# Nanobody recognition of a putative pre-16S rRNA nuclease

The target is a putative pre-16S rRNA nuclease from the Parcubacteria group.

Target sequence: MVILGLDYGDRYVGVALTDPDGEFTYRFGTIDQKRDDVLEEVQILIEEESVKKIVVGMPQGLRANETEQTQKTRAFVERLREEFGDTIELAEQTEIFSSAEARRIIEEEGGRKEEEHAEAARLVLESYIKKEIIKK

Starting nanobody, numbered sequentially along the chain: QVQLQESGGGLVQPGGSLRLSCIASGRTDSINNAGWFRQVPGKERTFVSGIYWSSGSTYYVNSVKGRFTISRDRAKNTVYLQMNSLKPEDTAVYYCAARKLGTVRSYWGQGTQVTVSS

Every structure and effect described here rests on computational prediction, not measurement.

## The CDR3 loop and the CDR2 contacts

The first design carries T103V, V104I and R105T in CDR3, and its predicted affinity is far lower. In the starting nanobody, Thr103 pairs backbones with target Thr30, Val104 nestles among target Val15, Phe28, Gly29, Ile31 and Leu45, and Arg105 forms a salt bridge with target Glu41. Threonine cannot replace that charge, but the variant has no reliable modelled placement, so the cause stays open. The starting sequence remains the working design.

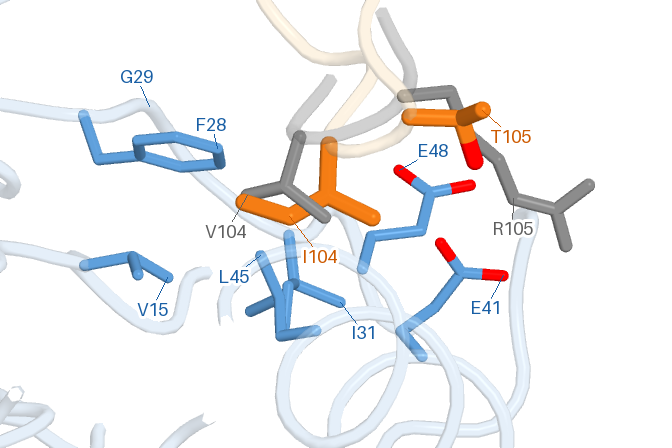
V104I and R105T near target Phe28, Glu41 and Leu45, with old side chains gray, new ones orange and target residues blue. In every panel, a dashed line is a polar contact in that particular model; the text counts only contacts that most of the models share.

Y52Q, in CDR2, comes out behind in the prediction. Binder Tyr52 lies against target Arg27 and hydrogen-bonds to its backbone, whereas glutamine keeps only the packing. CDR3 also loses hydrogen bonds to target Phe28 and Arg35, suggesting that the effect spreads beyond one loop.

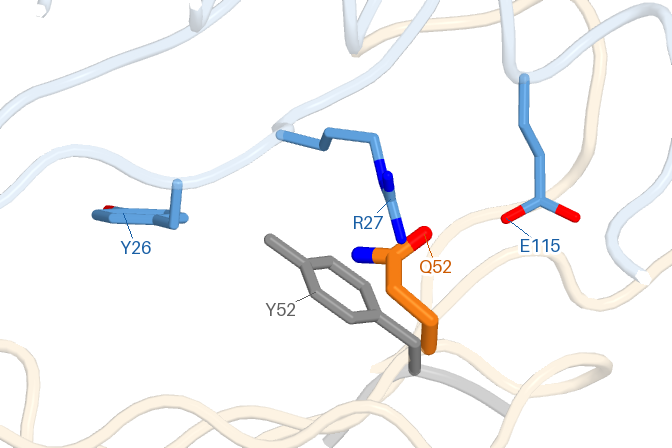
Y52Q beside target Tyr26, Arg27 and Glu115.

Combining I31H, G102N and V104M lowers predicted affinity. The backbone hydrogen bonds from binder positions 31 and 102 to target Arg112 and Arg35 give way to glancing contacts. Methionine still occupies the hydrophobic site of binder Val104, so the lost bonds may matter, though no mutation is tested alone.

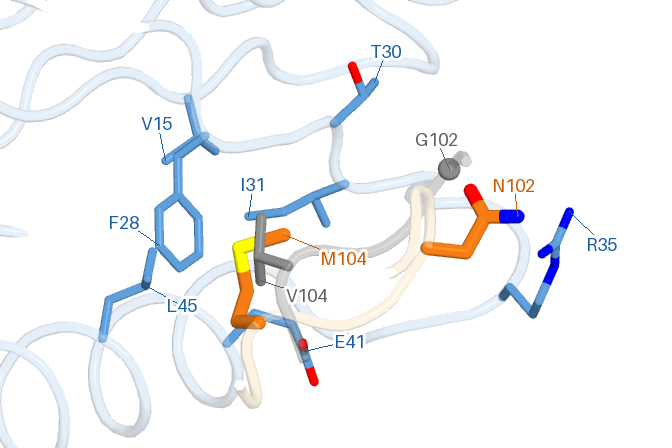
V104M and G102N near target Phe28, Ile31, Arg35 and Leu45.

With Y52Q and L101V together, the design comes out behind in the prediction. Binder Gln52 now hydrogen-bonds to both the backbone and side chain of target Arg27. However, the shorter Val101 keeps only target Glu114 of leucine's two partners, losing Arg112, and binder Arg99 loses its bond to the backbone of target Phe28.

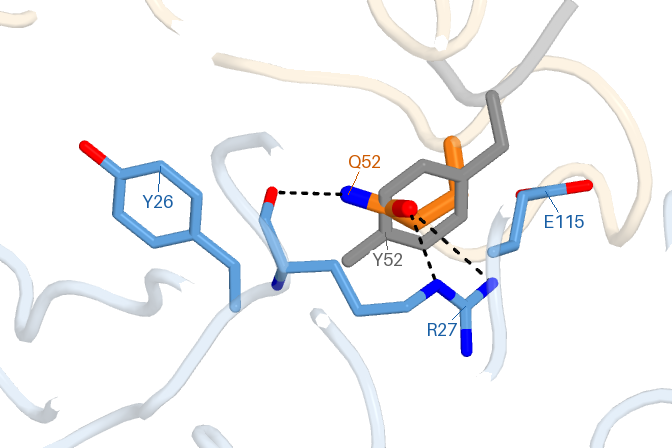
Y52Q in the double mutant, with target Tyr26, Arg27 and Glu115.

A34M with Y52E gives much lower predicted affinity. Binder Ala34 has no steady target contact, so methionine might disturb the nanobody's own packing, while glutamate removes the ring resting on target Arg27. The modelled complex is too uncertain to distinguish these ideas.

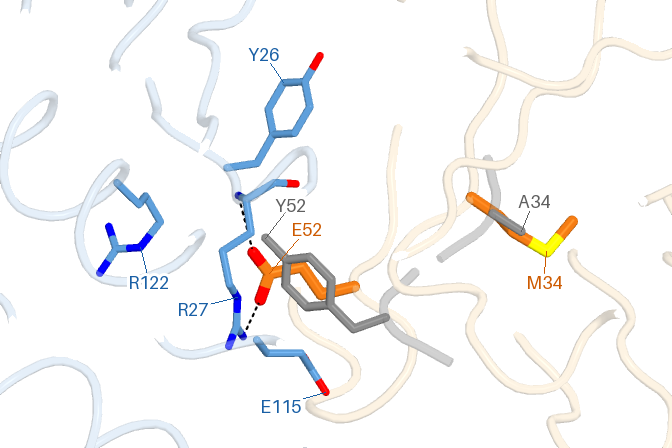
Y52E and A34M with target Tyr26, Arg27, Glu115 and Arg122.

Y59W falls behind the working design in the prediction. Either aromatic side chain rests on target Tyr26, and binder Arg45 gains a hydrogen bond to the backbone of target Glu48. These contacts do not explain the decline.

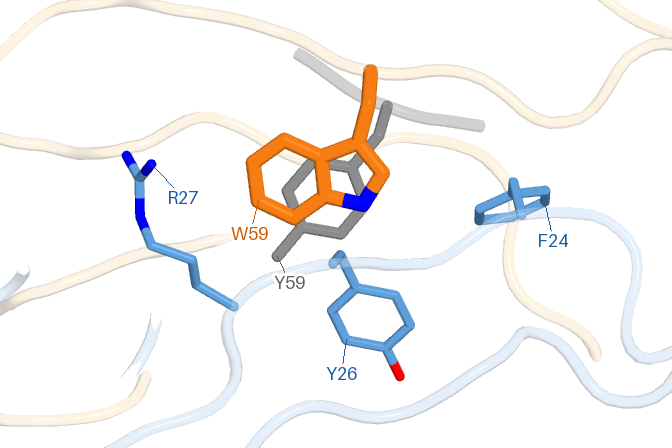
Y59W beside target Phe24, Tyr26 and Arg27.

For V104F with R105P, predicted affinity is far lower. No dependable binding arrangement emerges. Phenylalanine may crowd the site that valine fills, while proline constrains the loop and removes the charge that paired with target Glu41.

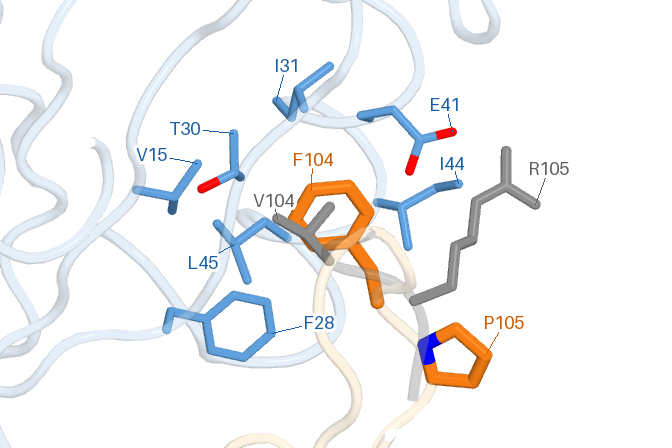
V104F and R105P among target Phe28, Ile31, Glu41, Ile44 and Leu45.

## The target strand and its charged surroundings

Y52Q, Y59W and K100L together come out ahead in the prediction, and all three enter the working design. Binder Gln52 preserves tyrosine's backbone bond to target Arg27, and Trp59 spans target Phe24 as well as Tyr26. Binder Asn32 and Asn33 gain bonds to the backbone of target Phe28 and Arg27, respectively.

Neither lysine nor leucine at binder position 100 touches the target steadily. Since Y52Q and Y59W each fell behind alone, K100L may act indirectly on loop shape, or the mutations may depend on one another.

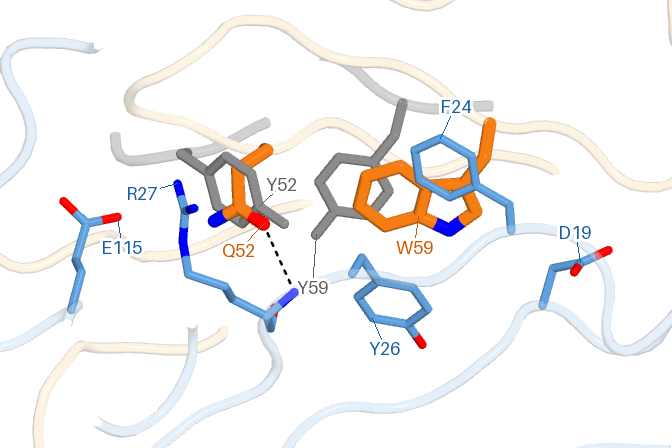
Y52Q and Y59W alongside target Phe24, Tyr26 and Arg27.

Adding S54A and L101V raises predicted affinity, and both are carried forward. Binder Ser54 gives up hydrogen bonds to target Arg27 and Glu115, leaving alanine in light contact. Position 101 shifts from target Arg112 and Glu115 to Glu114 and Glu115. Exposed hydrogen bonds compete with water and may be cheap to lose, but the contacts offer no clear source for the gain.

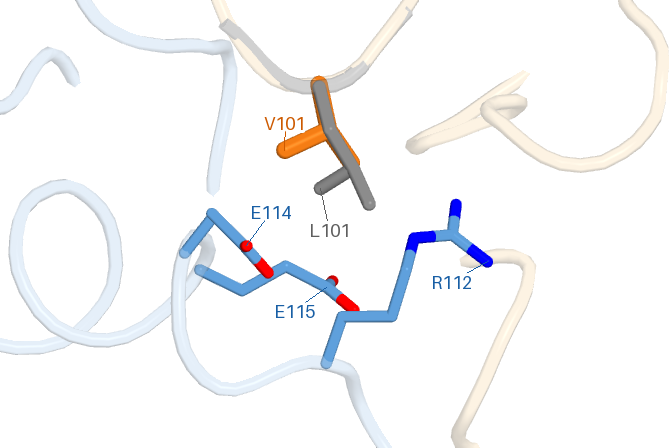
L101V beside target Arg112, Glu114 and Glu115.

G102D comes out ahead in the prediction and joins the working design. Like glycine, aspartate only grazes target Thr30 and Arg35. Binder Val101 gains contact with target Arg112, while binder Asn33 loses its bond to target Phe28. A negative charge near arginine or a less flexible loop could help, although no salt bridge appears.

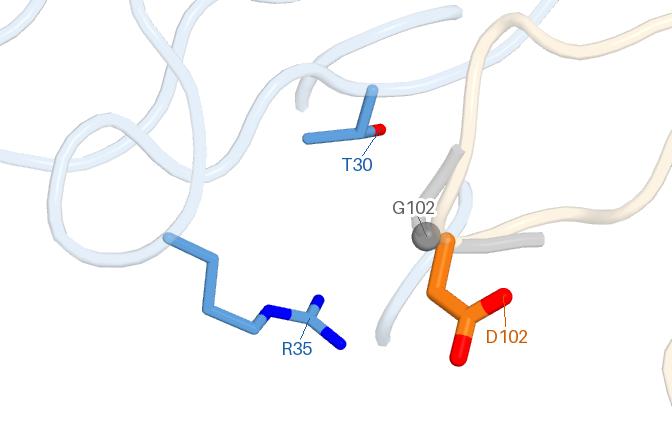
G102D near target Thr30 and Arg35.

## Around target Tyr26, Arg27 and Phe28

R99K makes predicted affinity much lower. In the working design, Arg99 lies on target Phe28 and forms a salt bridge with target Glu49. Lysine keeps the charge but lacks the flat guanidinium group, which probably suits this dual role. The variant itself cannot be placed with confidence.

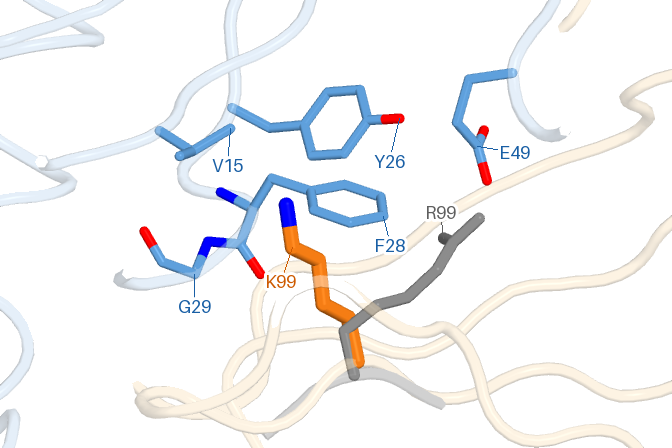
R99K, overlaid on the earlier design's pose, near target Tyr26, Phe28 and Glu49.

The design with S55H, W59K and V101H comes out far behind in the prediction. It alters three packing contacts: binder Ser55 on target Glu109, Trp59 on target Phe24 and Tyr26, and Val101 on target Arg112, Glu114 and Glu115. Losing the aromatic surface is a plausible cost, but without a trustworthy structure the contributions remain unresolved.

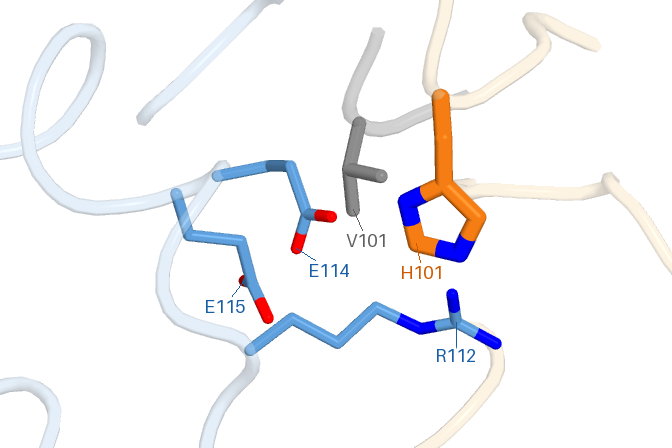
V101H with target Arg112, Glu114 and Glu115.

Predicted affinity is far lower with Q52E. Binder Gln52 packs against target Arg27 and bonds to its backbone, whereas glutamate merely brushes this region. The two side chains are similar in size, so the likely difficulty is exchanging a hydrogen-bond donor for a charged group that is costly to strip of water.

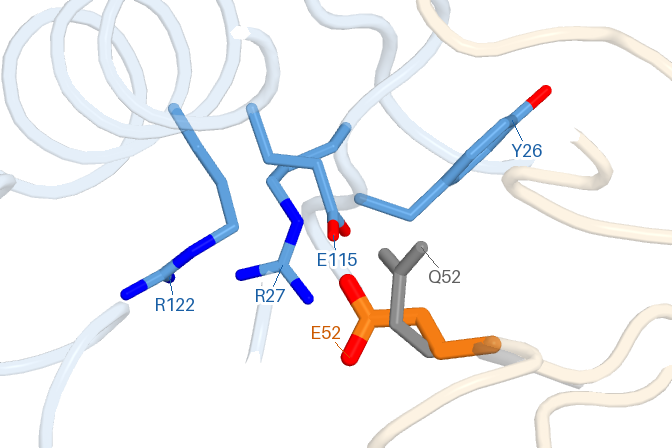
Q52E near target Tyr26, Arg27, Glu115 and Arg122.

N33R paired with V101A lands far behind in the prediction. Binder Asn33 fits against target Tyr26 and bonds to the backbone of target Arg27, where arginine may be too long. Alanine offers less surface than valine to target Arg112, Glu114 and Glu115. Both explanations are tentative because the variant's placement is uncertain.

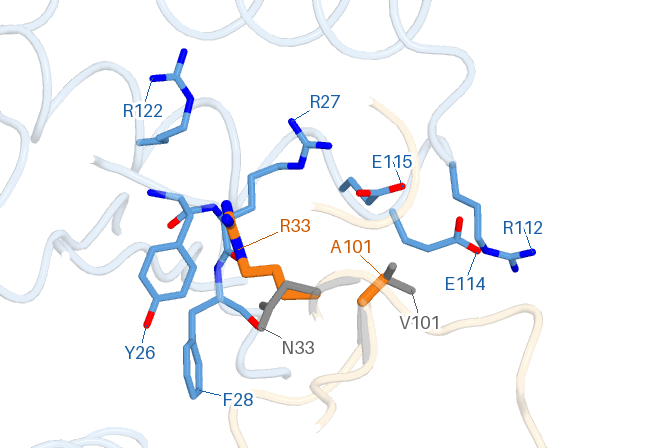
N33R and V101A, overlaid on the earlier design's pose, with target Tyr26, Arg27, Arg112 and Glu115.

## The hydrophobic site and the adjoining strand

V104H gives far lower predicted affinity. Histidine hydrogen-bonds to target Glu41 and the backbone of Thr30, but loses valine's contacts with target Val15, Phe28, Gly29 and Leu45. The new polar bonds apparently cannot repay the loss of hydrophobic burial.

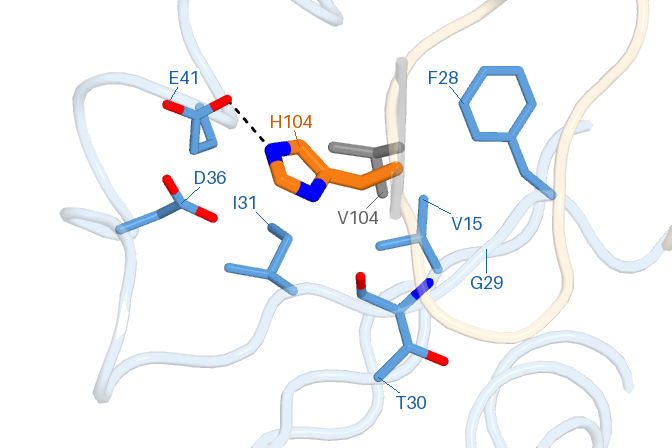
V104H among target Val15, Phe28, Thr30, Ile31 and Glu41.

Together, D29W, R99N and L100F come out far behind in the prediction. Binder Trp29 gains packing against target Arg112, and Phe100 finds no steady partner. Asn99 contacts target Phe28 but cannot keep the salt bridge to Glu49. Binder Val101 and Thr103 also lose their backbone bonds to target Thr30, suggesting that CDR3 loosens from the strand.

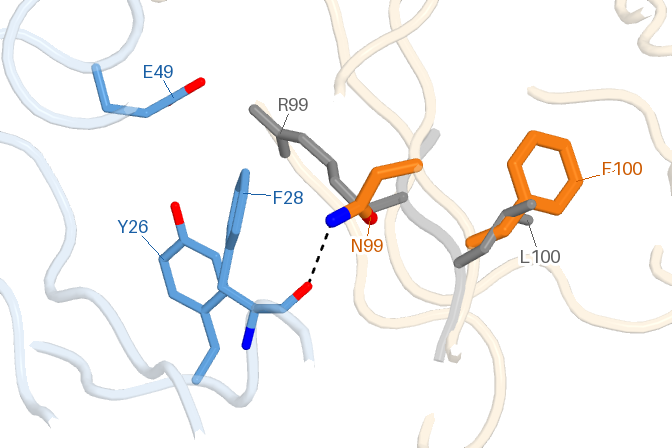
R99N and L100F near target Tyr26, Phe28 and Glu49.

A54S and W59Y restore two starting residues, and predicted affinity is much lower. Binder Ser54 bonds to target Arg27 and Glu109, while Tyr59 keeps the aromatic contacts and bonds to the backbone of target Thr25. Binder Asn33 loses its packing on target Tyr26, but that hardly explains so large a drop. Additional hydrogen bonds are again a poor guide to the outcome.

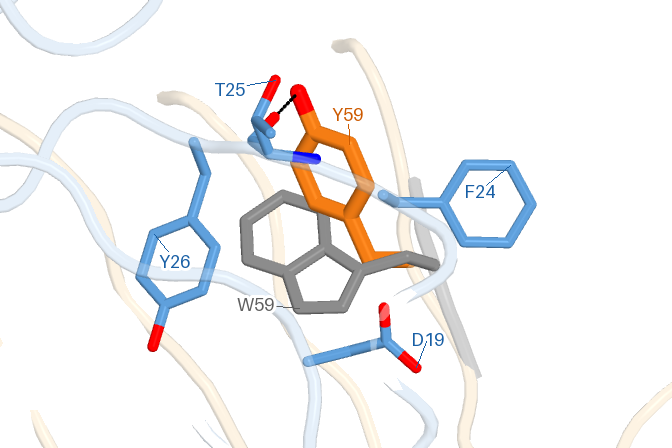
W59Y beside target Phe24, Thr25 and Tyr26.

## The interface as a whole

The best design overall carries Y52Q, S54A, Y59W, K100L, L101V and G102D. Its predicted affinity is far higher than that of the starting nanobody, and its interface is modelled with confidence.

Final sequence: QVQLQESGGGLVQPGGSLRLSCIASGRTDSINNAGWFRQVPGKERTFVSGIQWASGSTWYVNSVKGRFTISRDRAKNTVYLQMNSLKPEDTAVYYCAARLVDTVRSYWGQGTQVTVSS

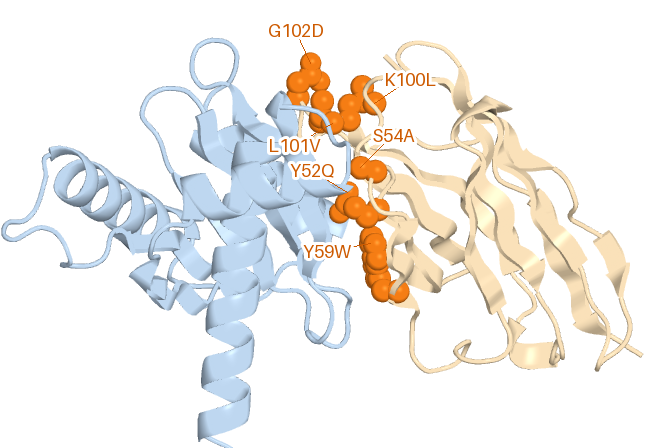
The final complex, with the target pale blue, the binder pale orange and side chains that differ from the start as orange spheres.

The predictions favor a binder that follows the target strand from Tyr26 to Ile31, hydrogen-bonding to it through binder Asn32, Asn33, Gln52 and the backbones of Val101 and Thr103. They favor a compact hydrophobic valine at position 104, and arginine at 99 to engage both target Phe28 and Glu49.

Neutral glutamine at binder position 52 and tryptophan at 59 are favored in combination with Leu100, though neither helps alone. Small side chains at 54 and 101 are favored as a pair, and aspartate at 102 adds a further predicted gain.

The clearest choices to avoid are glutamate at binder position 52, lysine at 99 and histidine at 104. Every design that replaces Val104 falls behind in the prediction, and trading its packing for extra hydrogen bonds appears especially costly.